Biochemist: An aspartate sits among leucines on a helix of our target, the bacterial ribonuclease VapC, placing a charge beside a hydrophobic patch. We start with a 67-residue minibinder.

Target: MSASVMFLLDVNVPMYAAGREHPYKEACQSVLRAVTRTQITVAIDTEIVQEILHRYGALGRYTEASTLASDLLTLVPTVYPVTLRDVKLAIELFRQYAPQGVRSRDVIHVAVMLNNGIREIISTDKHFDIIAGIHRVDPTDLAQRL

Starting binder: QRFIFMAELIAEKVASPNSEGKRIAKKILKLAKRLAAAGEGEEADKIDAELQVWLSKAREVIKKYLQ

Predicted starting complex, target first:
Amino acid sequence: MSASVMFLLDVNVPMYAAGREHPYKEACQSVLRAVTRTQITVAIDTEIVQEILHRYGALGRYTEASTLASDLLTLVPTVYPVTLRDVKLAIELFRQYAPQGVRSRDVIHVAVMLNNGIREIISTDKHFDIIAGIHRVDPTDLAQRL
Amino acid sequence: QRFIFMAELIAEKVASPNSEGKRIAKKILKLAKRLAAAGEGEEADKIDAELQVWLSKAREVIKKYLQ
């Protein structure tokens, strides 16, 4: 697979890969191995760090949160900031898609994608399927092609 | 579990640029195995603290040589 395509990596991939037993765990681990080995080209945005700190912090797992976020920032070479332009677009996307269940953090990721020319996201969250202009790749489908 | 898998990926990446990275990777993998064997508790906390020091070293090497 010759990859000129860049994927945004959603937070559920590293969380499943690092997390407890789950049907997605092995597929998400395969995806992260492929990222480490440069078999696929991925980016993250800085919102993913807030998501990690929030989710693990709510569980009192502070060391795990900081470690996972630091490791991810180190493993993924392309990290986009969330800019004012991204936030302004996310507000518009939220108004449009939130009634269908799309969450605020999802539209921030989509705004970063659209403003940086990224059209594909690796995610288990089917809500991304609703949003025009992007395409979701399920980790299990991607792992089968690796 | 979290420290083991992610630590293994960091070790794999830091091992590529030079012998210093390979040495750091070996230390991380040994600590990760010891952590897995220790389970949870005070011993695991001590191993985890040492692992964090070496992971920090690995991250700096990766950023220095691999950007």

How do they meet?

Structural biologist: Every structure and outcome here is a computed prediction, with nothing measured. The binder's first helix lies across the target's L32, R33, L75 and that aspartate, D71, while its third helix meets T67 through T74. Each candidate is compared with the baseline, the best design so far.

Biochemist: Does K13E, in the binder's first helix, reduce predicted binding?

Structural biologist: Yes, it reduces it. Glutamate still rests against the target's L75 but loses lysine's hydrogen bond to that backbone, probably because it cannot donate one to a carbonyl.

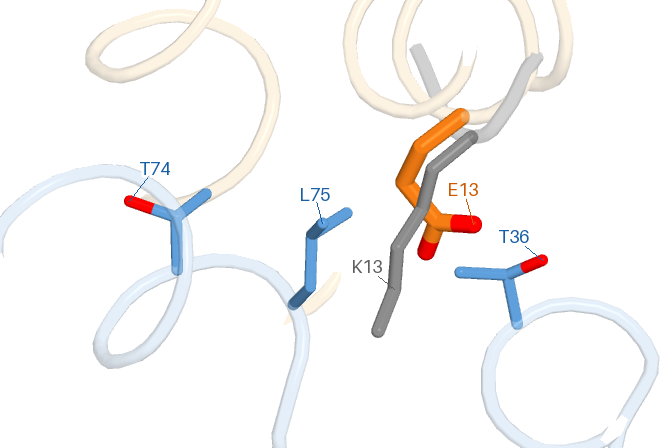
K13E near the target's T36, T74 and L75, with the old side chain gray, the new one orange and target residues blue. In every panel, a dashed line is a polar contact in that particular model; the text counts only contacts that most of the models share.

Biochemist: Is predicted binding lower or higher after F5L, in the same helix?

Structural biologist: Lower. Phenylalanine spans the target's A17, Q29, L32 and R33, whereas leucine reaches only the first two. The smaller side chain seems to underfill the site.

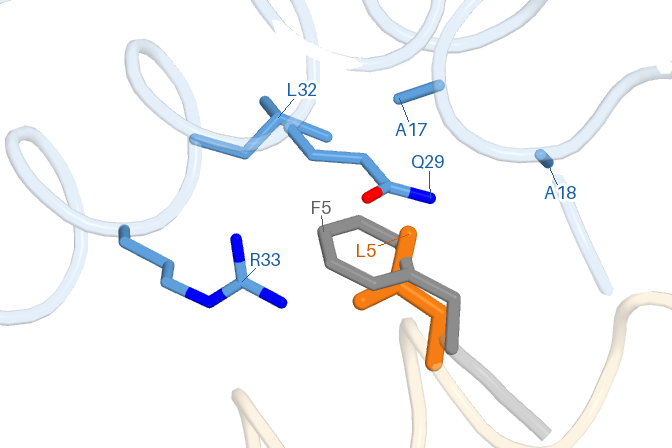
F5L with the target's A17, Q29, L32 and R33.

Biochemist: In the model, does L9E tighten or loosen the complex?

Structural biologist: It loosens it. This first-helix leucine lies against the target's L32, R33 and L75. Glutamate gains a hydrogen bond to T36 but loses L32, apparently a poor exchange in hydrophobic surroundings.

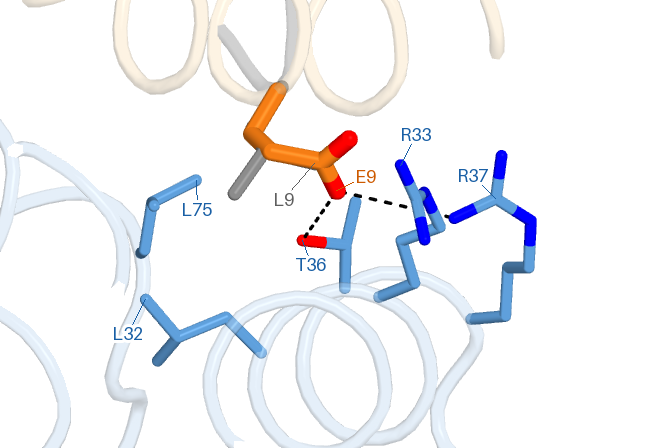
L9E among the target's L32, R33, T36 and L75.

Biochemist: Is the Q1E candidate expected to keep, gain or lose binding?

Structural biologist: Likely to keep it. Either residue at the binder's tip only grazes the target's A18. The baseline stays.

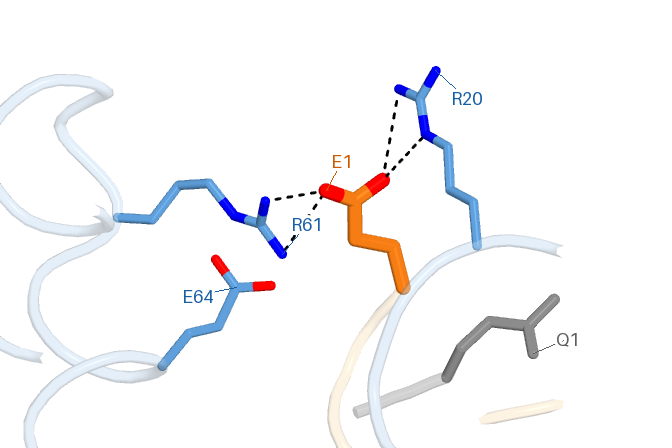
Q1E near the target's R20, R61 and E64, with the old binder laid onto the new pose.

Biochemist: Is I62L, in the third helix, predicted to be beneficial, detrimental or neutral?

Structural biologist: Detrimental. Both isomers touch the target's T74, and the binder's M6 even gains contact with L75, so the contacts leave this loss unexplained.

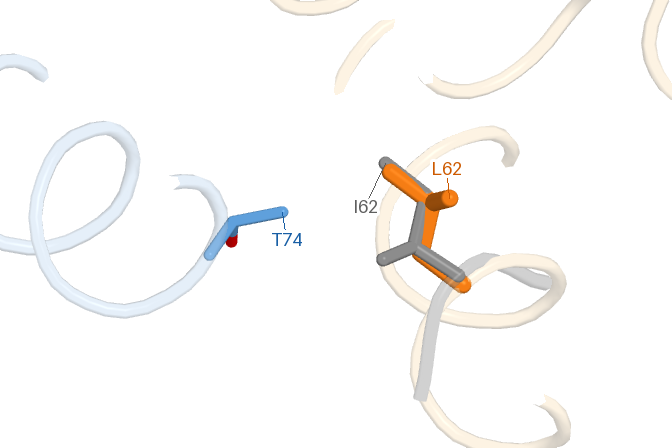
I62L beside the target's T74.

Biochemist: Does M6V, in the first helix, reduce predicted binding?

Structural biologist: No, binding holds. Valine keeps methionine's contacts with the target's L68 and D71, suggesting a smaller hydrophobe suffices. The binder's K13 loses its hydrogen bond while Q1 gains one to the target's R61. The baseline keeps methionine.

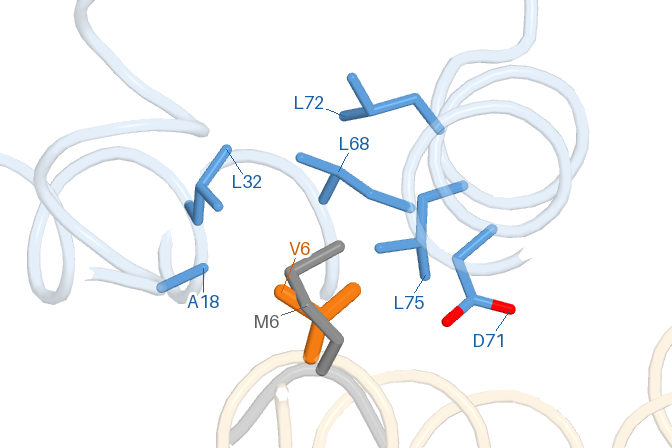
M6V with the target's L32, L68, D71 and L75.

Biochemist: Is predicted binding lower or higher after E12F, further along that helix?

Structural biologist: Essentially the same. Phenylalanine gives up the salt bridge to the target's R37 but still lies against T36 and R37, so the charge pair appears dispensable. The edit is not kept.

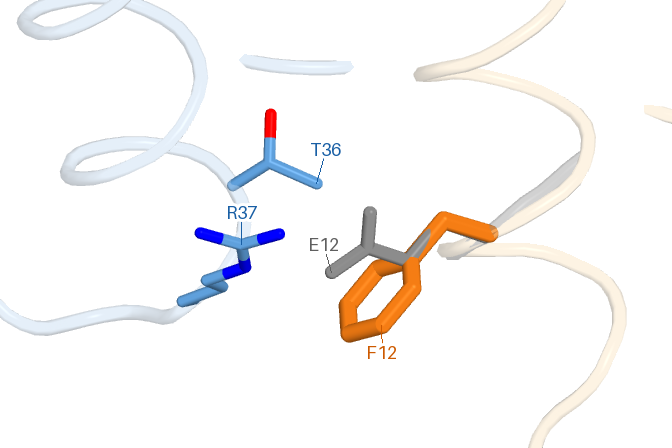
E12F beside the target's T36 and R37.

Biochemist: Does K30S tighten or loosen the modelled complex?

Structural biologist: Neither. This position in the binder's second helix makes no lasting contact with the target before or after, and the baseline stands.

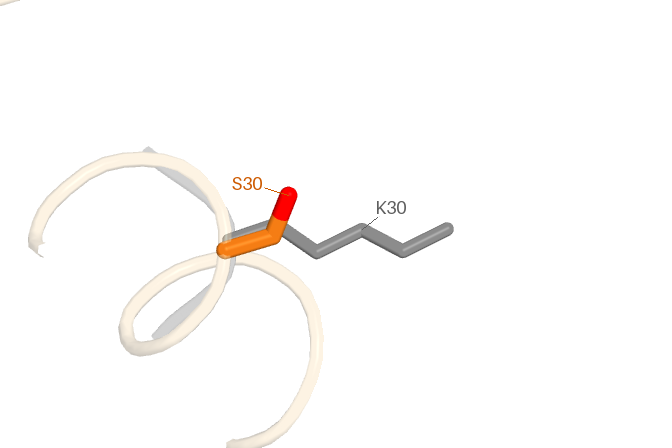
K30S, with no target residue close enough to draw.

Biochemist: Should we expect R59Y, in the third helix, to keep, gain or lose binding?

Structural biologist: Likely to gain it. Arginine touches the target's S70 and T74 and forms a salt bridge with D71. Tyrosine keeps the first two contacts and both lies against D71 and hydrogen-bonds to it. A ring with a hydroxyl plausibly suits this partly polar surface better. This becomes the baseline.

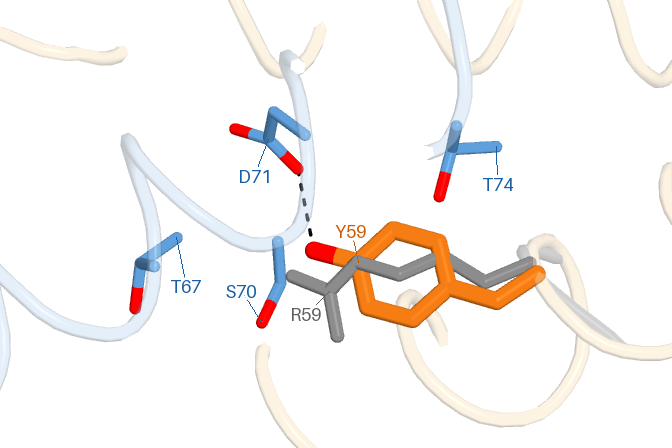
R59Y with the target's S70, D71 and T74.

Biochemist: Which predicted label fits M6E: beneficial, detrimental or neutral?

Structural biologist: Strongly detrimental. In this baseline, methionine touches the target's L32, L68 and D71. With glutamate, the model finds no reliable placement for the binder. Burying an acid among leucines and beside another acid is a likely cause.

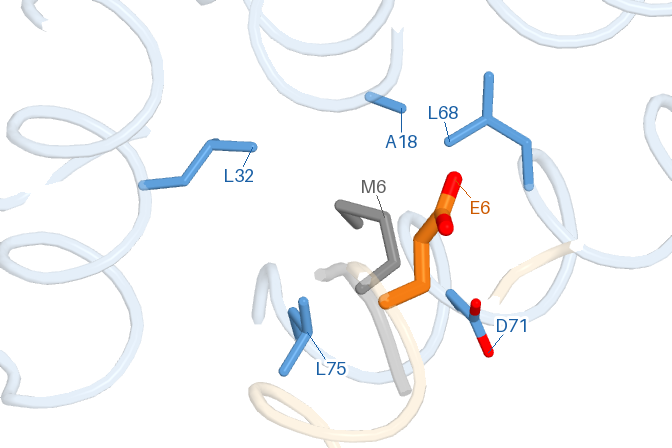
M6E laid onto the earlier design's pose, near the target's L32, L68 and D71.

Biochemist: Does L9Q reduce predicted binding?

Structural biologist: Yes, sharply. Like glutamate, glutamine hydrogen-bonds to the target's T36 and loses L32. The binder's M6 also loses L32, and its Q52 lets go of T67. Since glutamine is uncharged, polarity itself looks like the problem at position 9.

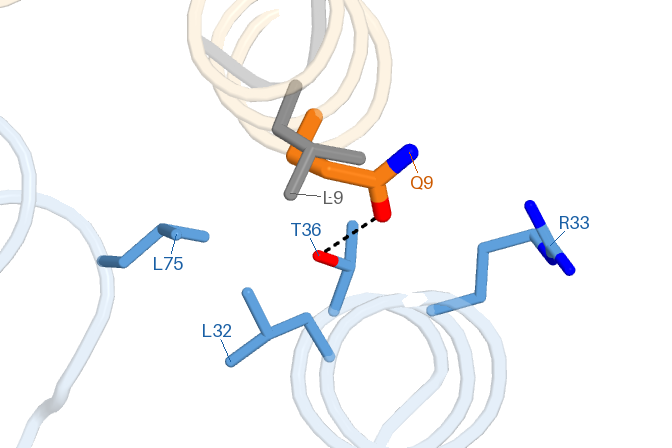
L9Q among the target's L32, R33, T36 and L75.

Biochemist: Is predicted binding lower or higher after L55I, in the third helix?

Structural biologist: Higher. Leucine only brushes the target's T67 and D71, and isoleucine only D71, so the benefit may be indirect. The binder's R2 now touches T67 and forms a salt bridge with D71, and Y59 adds a hydrogen bond to D71's backbone. Its Q52 loses the bond to T67, and M6 loses L32. The baseline now carries R59Y and L55I.

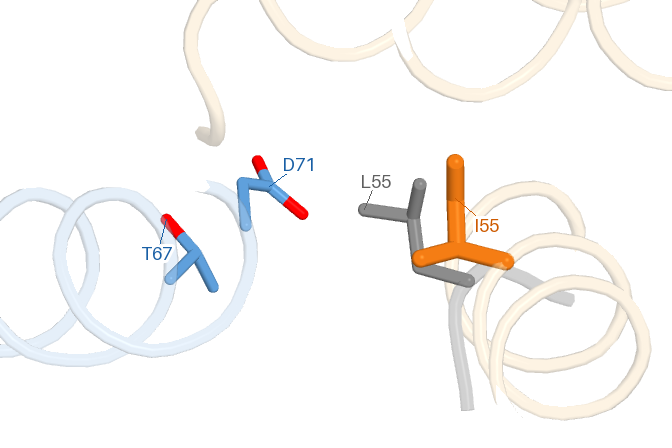
L55I near the target's T67 and D71.

Biochemist: In the model, does I10Y, in the first helix, tighten or loosen the complex?

Structural biologist: It loosens it greatly. Tyrosine keeps isoleucine's contacts with the target's D71, T74 and L75 and adds a hydrogen bond to D71. But the binder's K13 loses its bond to L75, E12 loses T36 and Y59 loses S70. The bulky ring may displace its neighbors.

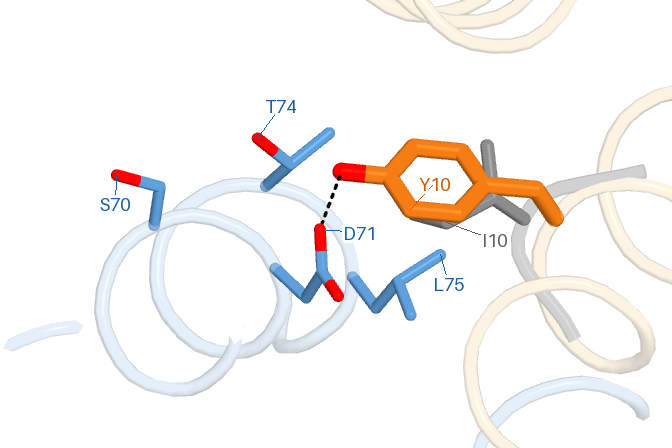
I10Y against the target's D71, T74 and L75.

Biochemist: Is Q52L, in the third helix, expected to keep, gain or lose binding?

Structural biologist: Likely to lose it. Glutamine now only skims the target's T67, and leucine makes no stable contact. The binder's Y59 also loses S70 and both hydrogen bonds to D71, so Q52 may help position that helix.

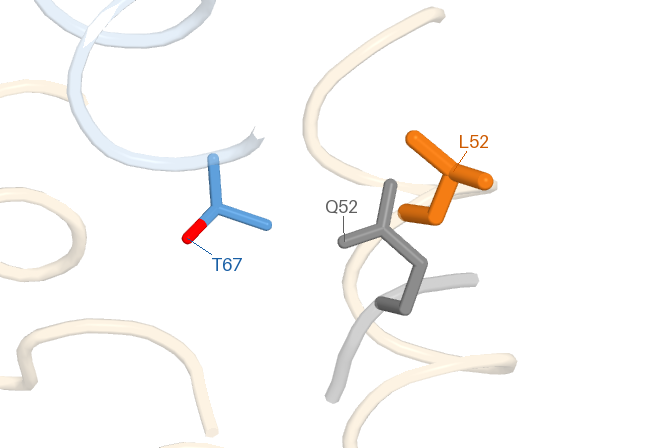
Q52L near the target's T67.

Biochemist: Is the reversion Y59R predicted to be beneficial, detrimental or neutral?

Structural biologist: Detrimental. Arginine regains its salt bridge with the target's D71 and hydrogen-bonds to T74, but tyrosine's packing against S70 and D71 is gone. The binder's R2 also loses its salt bridge, perhaps because the two arginines compete for one aspartate.

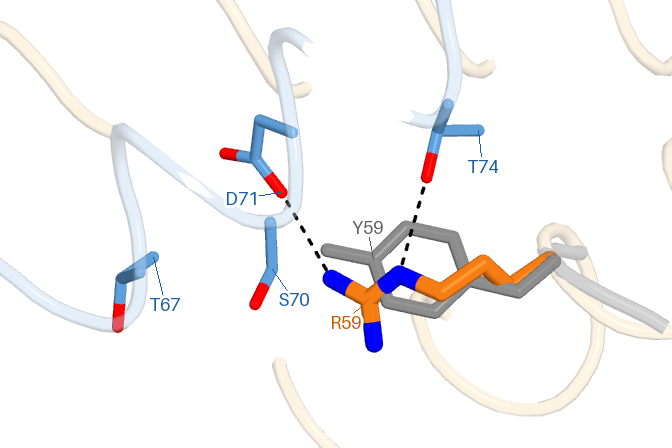
Y59R with the target's S70, D71 and T74.

Biochemist: Does R2S, in the binder's opening loop, reduce predicted binding?

Structural biologist: Yes, it reduces it. Arginine's contact with the target's T67 and its salt bridge to D71 both vanish. Serine is uncharged and presumably too short to reach.

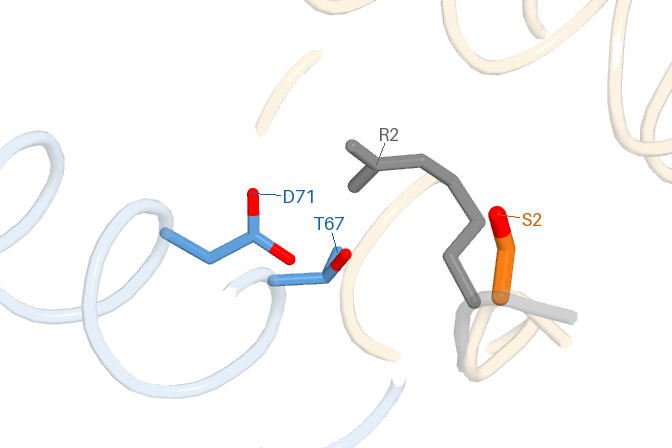
R2S near the target's T67 and D71.

Biochemist: Is predicted binding lower or higher after M6D?

Structural biologist: Far lower. Methionine's place against the target's L68 and D71 gives way to no dependable pose at all. With valine tolerated and both acids rejected, this position appears to need a nonpolar side chain.

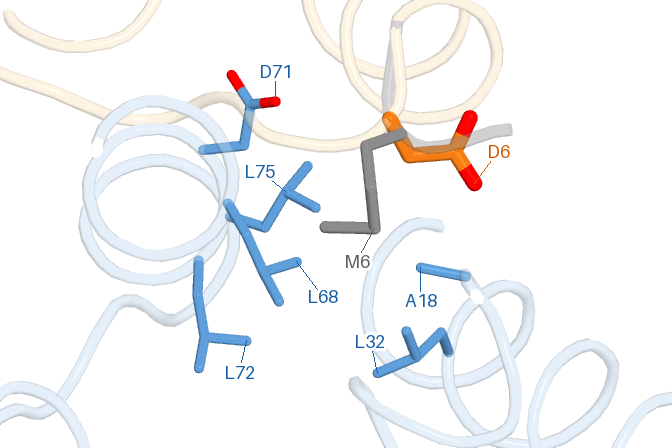
M6D laid onto the earlier design's pose, near the target's L68, D71 and L75.

Biochemist: Does F5M tighten or loosen the modelled complex?

Structural biologist: It loosens it greatly. Methionine keeps the target's Q29, L32 and R33 but misses A17, and the binder's R2 loses its salt bridge. A flexible chain seems a poor substitute for a broad, rigid ring.

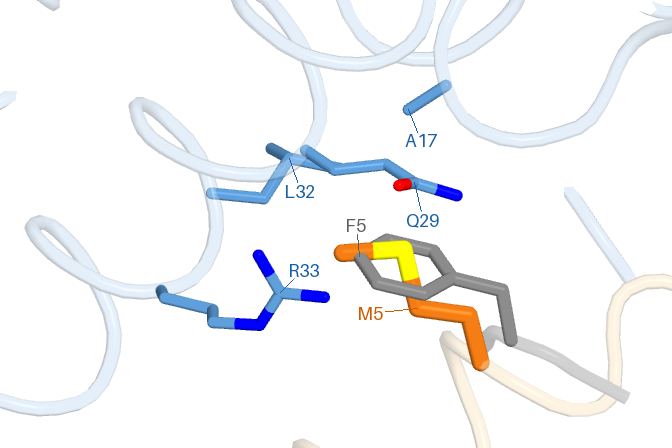
F5M with the target's A17, Q29, L32 and R33.

Biochemist: And is F5Y expected to keep, gain or lose binding?

Structural biologist: Likely to lose a great deal. Tyrosine hydrogen-bonds to the target's R33 and the backbone of Q29, but of phenylalanine's four packing partners only Q29 remains. The binder's R2 also loses T67 and D71. Satisfying the hydroxyl may pull the ring out of place.

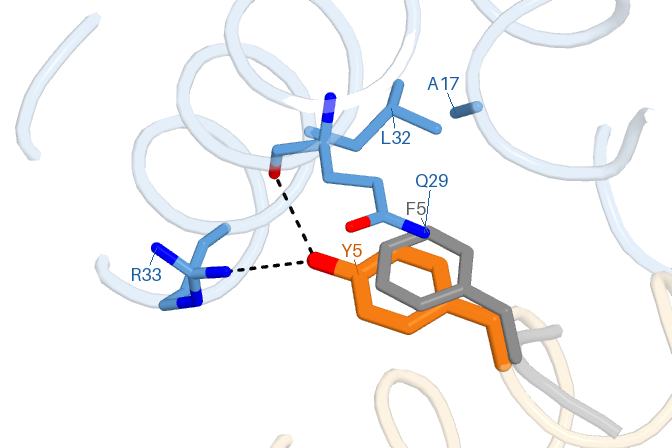
F5Y with the target's A17, Q29, L32 and R33.

Biochemist: Which design is best overall?

Structural biologist: The one carrying L55I and R59Y. Its predicted binding is far better than the starting binder's, and the model is confident in its interface.

Final binder: QRFIFMAELIAEKVASPNSEGKRIAKKILKLAKRLAAAGEGEEADKIDAELQVWISKAYEVIKKYLQ

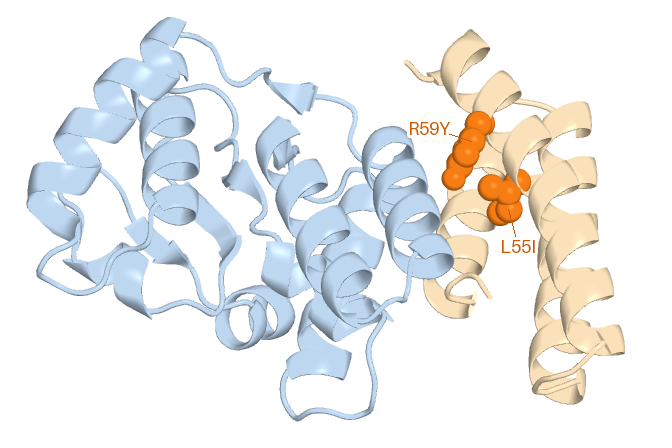
The final complex, with the target pale blue, the binder pale orange and the side chains that differ from the start as orange spheres.

Biochemist: So what does this target want from a binder?

Structural biologist: The predictions favor a nonpolar face on the binder's first helix, covering the target's L32, L68 and L75. That means phenylalanine at 5, methionine or valine at 6, leucine at 9 and isoleucine at 10. Around it, they favor R2 and Y59 engaging the target's D71, and K13 donating a hydrogen bond to the backbone of L75. In the third helix, they prefer glutamine to leucine at 52, and isoleucine to leucine at 55 and 62. Positions 1, 12 and 30 each tolerate the one edit tried.

They disfavor acids at 6, 9 and 13, glutamine at 9, tyrosine at 10, and all three replacements for F5. On that nonpolar face, every edit that gives the new side chain a hydrogen bond to the target lowers predicted binding, so preserving the hydrophobic fit comes first.